User: The target is a bacterial single-stranded DNA-binding protein, and the binder is a nanobody.

Target sequence: MLNITATGNLVADPEQNTVQTSQGNLEVTKMRLLVNKKKGQEEIVTALDCSIWGNKGNPAMAYLKKGDQVTIAGAGNINTFTKQNGEAGASIEVNVQEYSLPPKPKEVNWQSSPRVPETNELPF

Starting design: QVQLQESGGGLVQAGSSLRLACAATGSLEDIVTMGWYRQAPGKQRGMVAIITIRGTTNYADSVKGRFTISRDNAKNTVYLQMNSLKPEDTATYYCHASKLRIRGGFMGVDDYWGQGTQVTVSS

The two are predicted to dock like this:
Amino acid sequence: MLNITATGNLVADPEQNTVQTSQGNLEVTKMRLLVNKKKGQEEIVTALDCSIWGNKGNPAMAYLKKGDQVTIAGAGNINTFTKQNGEAGASIEVNVQEYSLPPKPKEVNWQSSPRVPETNELPF
Amino acid sequence: QVQLQESGGGLVQAGSSLRLACAATGSLEDIVTMGWYRQAPGKQRGMVAIITIRGTTNYADSVKGRFTISRDNAKNTVYLQMNSLKPEDTATYYCHASKLRIRGGFMGVDDYWGQGTQVTVSS
């Protein structure tokens, strides 16, 4: 088993989709993590394509956004392919088992009441 | 511990609207999502709509543009507005909540389910 631990920044907000499996429908949350490393005057960027299966991805959907710093740990896989220009390419995929969350946003707590609407507006 | 109570289901004609409600009680701190799943006889349970604590929504493709999930934090209630109902929407609809659990620095997620409410759409 290849285990990967990395800290980086999200390219975009996490996205959740449903995938049909032999045992039923299952949600998967996807996010791309950029890991930067300075080497002298250069910056090396490694992209990780992360998948969080099932409800474990719901905190990511709730807390994480583009640019957030995240630490992940999980089972890794490297896919290789041929680019359209004929050059070799590779992607690093991670089946995420654990990940970090930022501090809870104050204004979006389920039990907080940041607004008290007295109008016909929607309740959120 | 979280208790979820659905309401608003029923029998309607195709093209009609219904609004489902799900009231949450108990220990509501650290709920990160609430939403709706549905299951028709002989089918797998599937996600219909999810709303996060930030208000971000996610919908199944089959309901986009027809269904709207919303929440009322003062009442700890989420709603599913179902417009332009089709016979294919006939199912038992379940309220669901995800609650974050952190134990020894590790993150877990607990699932909570309501008992379900029947929605039947006749042609």
């Amino acid at each position: 088993m290849l285990n990967i631990t990395a800290t980086g920044n999200l390219v975009a907000d996490p996205e959740q989709n449903t995938v049909q499996t032999s045992q039923g429908n299952l949600e998967v949350t996807k996010m791309r993590l950029l890991v930067n490393k300075k080497k002298g005057q250069e910056e090396i960027v490694t992209a990780l394509d992360c998948s969080i299966w099932g409800n474990k991805g719901n905190p990511a959907m709730a807390y994480l956004k583009k640019g957030d710093q995240v630490t992940i740990a999980g089972a890794g896989n490297i896919n290789t392919f041929t680019k359209q220009n004929g050059e070799a390419g590779a992607s690093i995929e991670v089946n995420v088992q654990e990940y970090s969350l930022p501090p809870k946003p104050k204004e979006v707590n389920w039990q907080s009441s940041p607004r008290v609407p007295e109008t016909n507006e929607l309740p959120f | 511990q979280v208790q979820l109570q659905e309401s608003g289901g029923g029998l309607v004609q195709a093209g009609s609207s219904l609004r489902l409600a799900c009231a949450a009680t108990g220990s509501l701190e650290d709920i990160v999502t609430m939403g709706w799943y549905r299951q028709a006889p002989g089918k797998q349970r599937g996600m219909v709509a999810i709303i996060t604590i930030r208000g971000t929504t996610n919908y199944a493709d089959s309901v986009k543009g027809r269904f709207t999930i919303s929440r009322d934090n003062a009442k700890n209630t989420v709603y599913l507005q179902m417009n332009s109902l089709k016979p294919e929407d006939t199912a038992t609809y379940y309220c669901h909540a995800s609650k974050l659990r952190i134990r020894g620095g590790f993150m877990g997620v607990d699932d909570y389910w309501g008992q379900g409410t029947q929605v039947t759409v006749s042609s």

How does the nanobody sit?

Advisor: Every structure and outcome here reflects a computational prediction of the interface, not a laboratory measurement. Numbering runs sequentially along each chain, without an antibody scheme.

In CDR1, V32 rests on a helical patch formed by target N58, P59, A62 and Y63. Binder I31 and M34 meet target W110, as does I53 of CDR2, while binder D30 forms a salt bridge with target K104. CDR3 covers target N55, P59 and L101. Both chains have an N58, and the binder's hydrogen-bonds to the backbone of target Q16.

User: Each step builds on the best design so far. What does S98->R do in CDR3?

Advisor: Predicted affinity falls sharply. The serine hydrogen-bonds to target N58, whereas the arginine variant cannot be placed reliably. A long, charged side chain probably fits poorly against this helix.

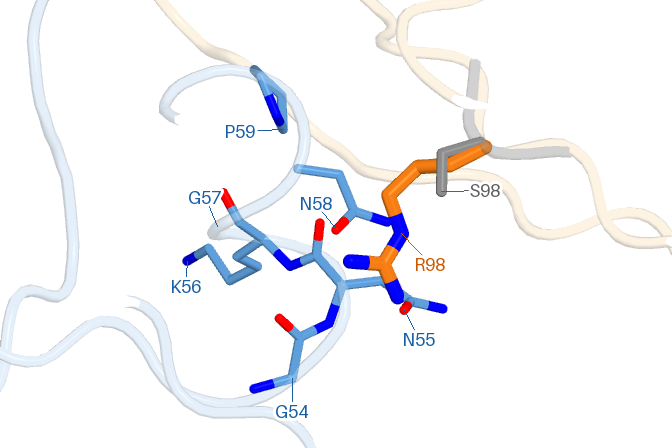
S98->R overlaid on the earlier pose near target N55, N58 and P59, with the old side chain gray, the new one orange and target residues blue. Dashes in these pictures mark polar contacts in a single prediction; a bond that most other predictions lack is treated as absent in the text.

User: And N58->Y in the binder's CDR2?

Advisor: It is strongly disfavored by the calculation. No dependable pose emerges, which suggests that a bulky ring cannot replace the asparagine that bonds to the backbone of target Q16.

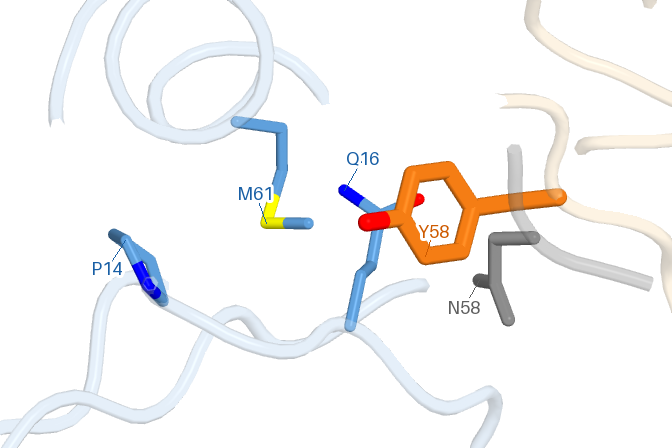
Binder N58->Y beside target P14, Q16 and M61.

User: What about V32->I in CDR1?

Advisor: Predicted affinity rises, making this the best design so far. Isoleucine keeps target N58, P59 and Y63 but leaves A62, and the pose shifts so that binder N58 meets target M61. The extra carbon may suit this largely nonpolar patch, though the repositioning could also contribute.

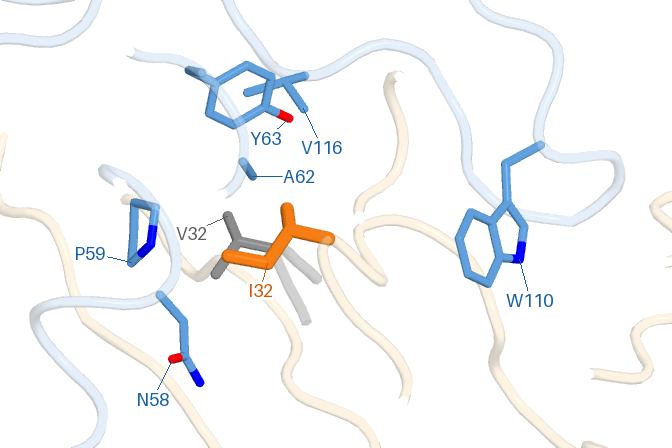
V32->I with target N58, P59, A62 and Y63.

User: How does D110->N in CDR3 fare?

Advisor: Predicted affinity is lower. Neither side chain holds a steady contact with the target, but the pose moves, separating binder N58 from target M61 and binder M107 from target P59. Removing the charge may act indirectly through the loop's shape.

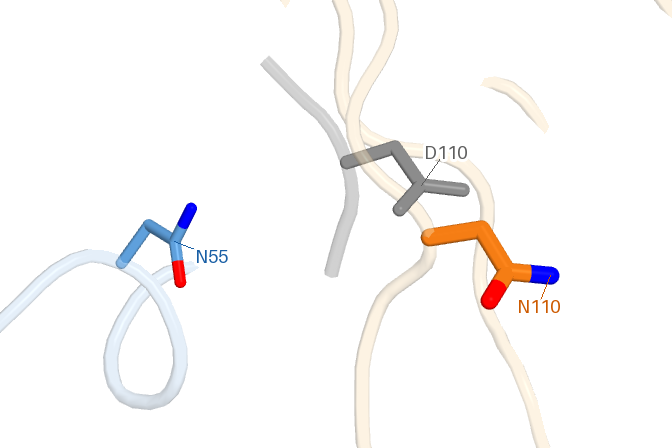
Binder D110->N near target N55.

User: And D110->E?

Advisor: Predicted affinity is about the same, so aspartate stays. Glutamate also makes no lasting target contact. Set beside the asparagine result, this hints that negative charge matters here more than length.

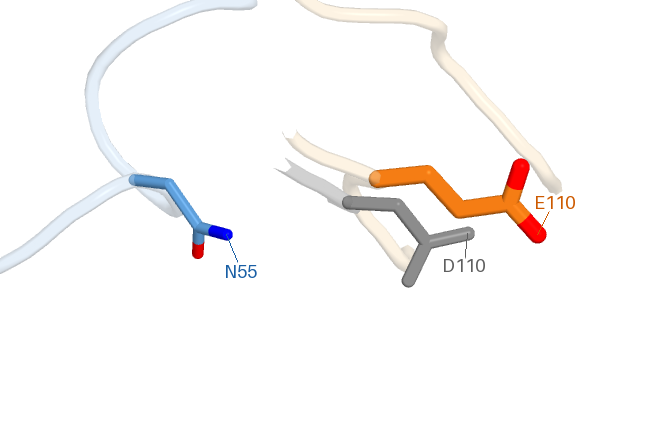
Binder D110->E near target N55.

User: What happens with L28->G in CDR1?

Advisor: The calculation shows no clear preference, and leucine is kept. It only grazes target S112, and glycine has no steady partner. As the pose shifts, binder M34 loses target W110 while binder Y37 gains a hydrogen bond to target E27, so gains and losses may cancel.

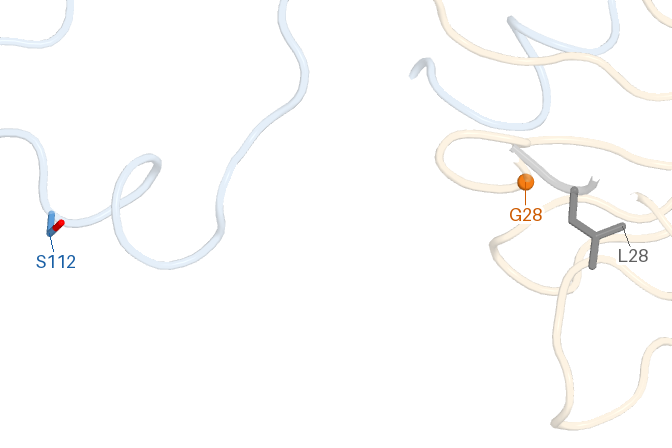
L28->G near target S112.

User: What does V109->H do in CDR3?

Advisor: Predicted affinity falls. Valine lies against target N55 and P59, with its backbone hydrogen-bonded to N55. Histidine touches target K56 and P59 and lacks that bond. The binder also moves, losing its bond to target Q16, so the larger ring seems to disturb the seating.

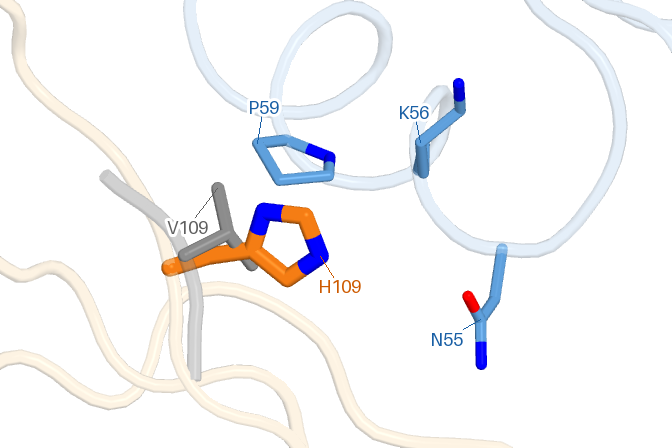
V109->H near target N55, K56 and P59, with the old binder overlaid on the new pose.

User: How about binder N58->R?

Advisor: Predicted affinity is far lower. Asparagine now touches target M61 as well as bonding to Q16, and arginine leaves no trustworthy pose. With tyrosine faring similarly, the likely requirement is a compact polar side chain.

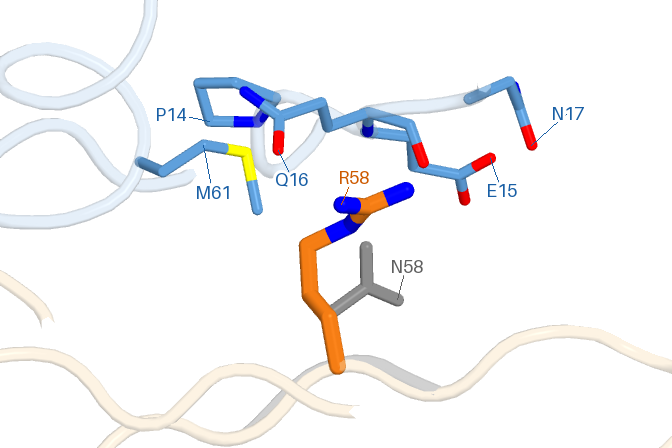
Binder N58->R overlaid on the earlier pose near target P14, Q16 and M61.

User: And I53->S in CDR2?

Advisor: This substitution is disfavored by the calculation. Isoleucine nestles against target Y63, V108 and W110, whereas serine merely brushes A62, V108 and W110 in a shifted pose. A small polar group probably leaves this hydrophobic surface poorly covered.

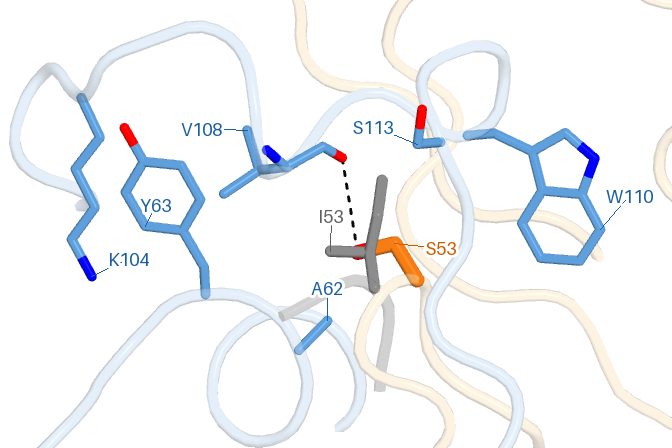
I53->S with target A62, Y63, V108 and W110.

User: What comes of I31->V in CDR1?

Advisor: Predicted affinity holds level, and isoleucine stays. Valine still lies against target W110 and adds a hydrogen bond to it through its own backbone. A slightly smaller branched side chain appears sufficient.

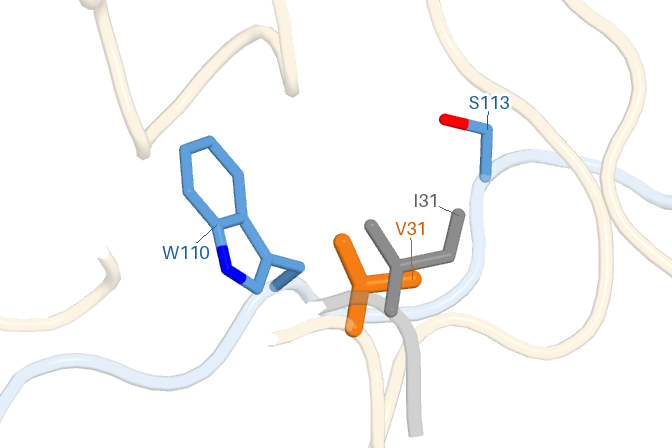
I31->V beside target W110 and S113.

User: What about E29->R in the same loop?

Advisor: Predicted affinity falls. Neither residue steadily contacts the target, so local contacts do not explain it. The pose does shift, taking binder I32 away from target N58 and Y63, perhaps as an indirect effect of the added bulk or reversed charge.

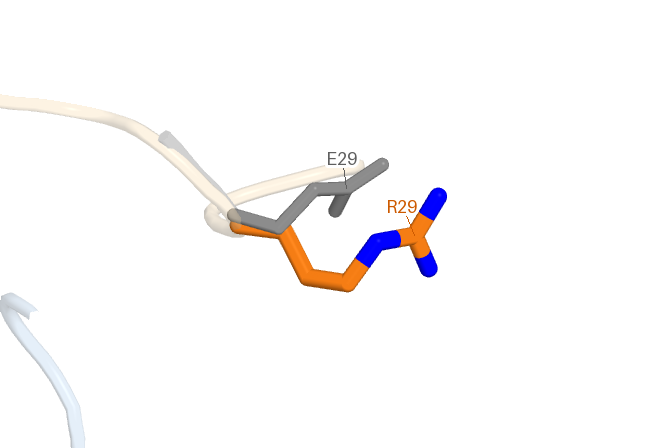
E29->R with the old binder overlaid on the new pose and no target residue near enough to draw.

User: How does S98->H fare?

Advisor: It is favored by the calculation and joins I32 in the best design so far. Serine's hydrogen bond to target N58 gives way to ring contacts with target N55 and P59. In the shifted pose, framework Y37 bonds to target E27 and N58 and touches N55. A compact ring may fill this space in a way arginine cannot. The E27 bond alone is an unlikely explanation, since it also appears in disfavored variants.

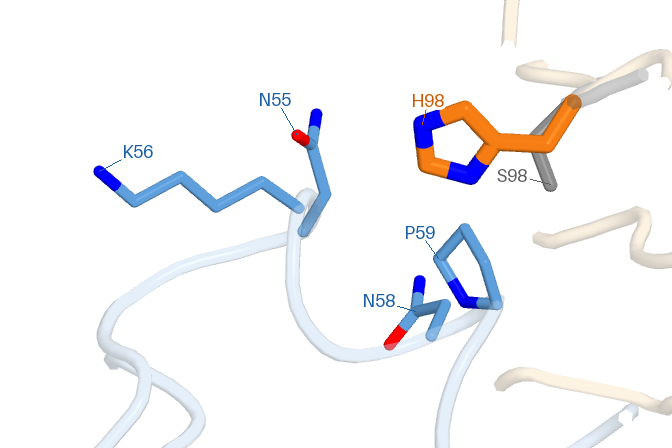
S98->H near target N55, N58 and P59, with the old binder overlaid on the new pose.

User: And D30->T in CDR1?

Advisor: Predicted affinity is higher, and threonine is carried forward. The salt bridge to target K104 disappears, and threonine only skims target V108. Elsewhere, binder E29 gains a backbone hydrogen bond with target W110, and framework R71 bonds to target S113 and V116. The benefit plausibly comes from engaging this target loop more fully.

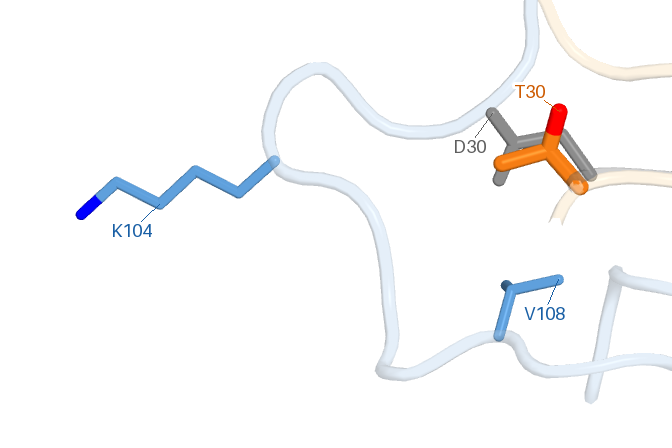
D30->T with target K104 and V108.

User: What does E29->N do?

Advisor: Predicted affinity hardly changes, so glutamate remains. Asparagine loses the contact with target N109 but preserves the backbone-to-backbone bond with W110, which needs no particular side chain. Negative charge seems dispensable here.

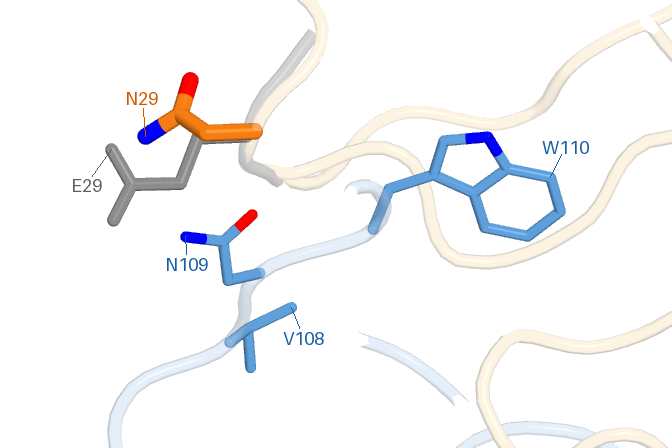
E29->N beside target V108, N109 and W110.

User: How about I31->G?

Advisor: Predicted affinity falls steeply. Isoleucine rests on target W110, and with glycine no reliable pose is found. Since valine is tolerated, the position probably needs some nonpolar bulk, and glycine may also loosen CDR1.

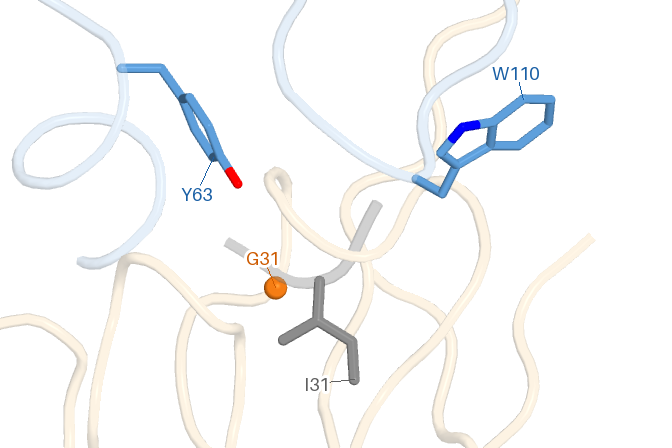
I31->G with target Y63 and W110.

User: What happens with M34->R in CDR1?

Advisor: Predicted affinity is essentially unchanged, and methionine stays. Arginine also lies against target W110, presumably using its long carbon stem or flat charged end. Framework N73 gains bonds to target W110 and S113 while CDR3 loses contacts with target Y63 and P105, possibly an even trade.

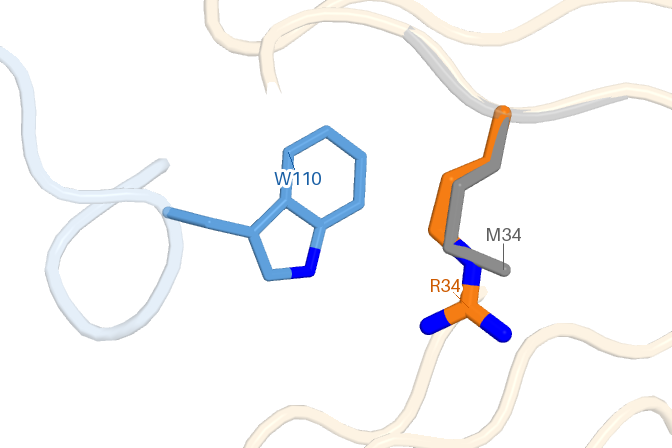
M34->R beside target W110.

User: And H98->S, restoring the starting residue?

Advisor: The reversal is heavily disfavored by the calculation. Histidine sits against target N55 and P59, but serine scarcely reaches target N58 and P59. Farther away, binder T52 loses target M61 and binder R54 loses its bond to target L64, suggesting that the ring helps seat the wider interface.

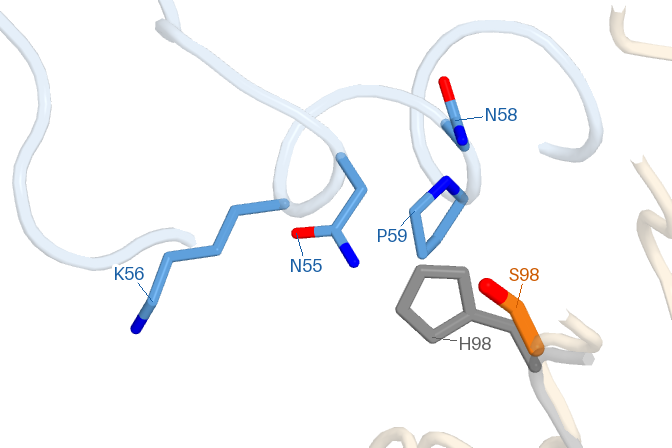
H98->S with target N55, K56, N58 and P59.

User: What about H98->N?

Advisor: Predicted affinity is lower, so histidine is retained. Asparagine keeps target P59 but loses N55, and binder R54 loses its bond to the backbone of target A62. Its intermediate size may explain why it costs less than serine.

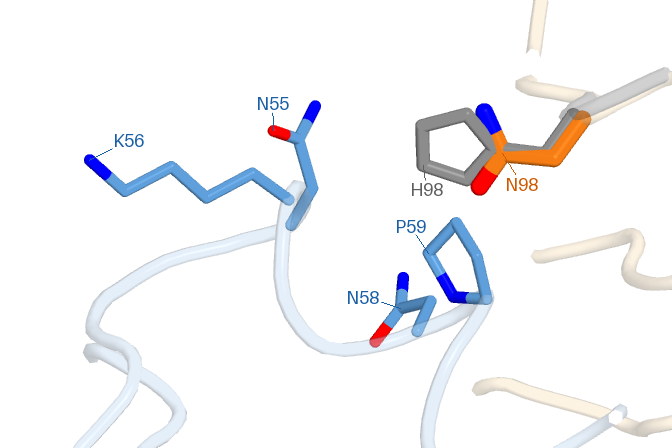
H98->N with target N55, K56, N58 and P59.

User: Which design is best overall?

Advisor: It is D30->T/V32->I/S98->H. Its predicted affinity is far higher than the starting design's, with moderate confidence in the modelled interface.

Final design: QVQLQESGGGLVQAGSSLRLACAATGSLETIITMGWYRQAPGKQRGMVAIITIRGTTNYADSVKGRFTISRDNAKNTVYLQMNSLKPEDTATYYCHAHKLRIRGGFMGVDDYWGQGTQVTVSS

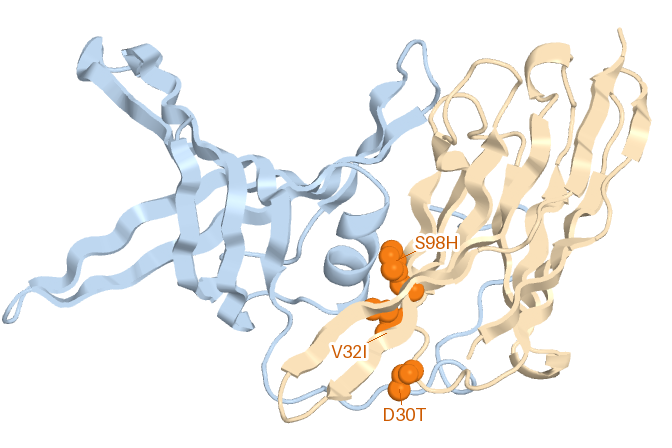
The final complex, with the target pale blue, the binder pale orange and the side chains from D30->T/V32->I/S98->H as orange spheres.

User: What does this target want from a binder?

Advisor: The predictions favor close coverage of two surfaces. Against the target's helical patch from N55 to Y63, they prefer isoleucine at binder position 32, histidine at 98 and valine over histidine at 109. Around target W110, they favor branched nonpolar side chains at binder positions 31 and 53. Threonine at 30 is preferred to a salt-bridging aspartate, apparently because other residues then bond along the target's W110 to V116 loop.

They also favor keeping binder N58 beside target Q16 and an acidic residue at binder position 110. The substitutions to avoid in the binder are bulky residues at 58, arginine at 29 or 98, serine or asparagine in place of H98, glycine at 31 and serine at 53.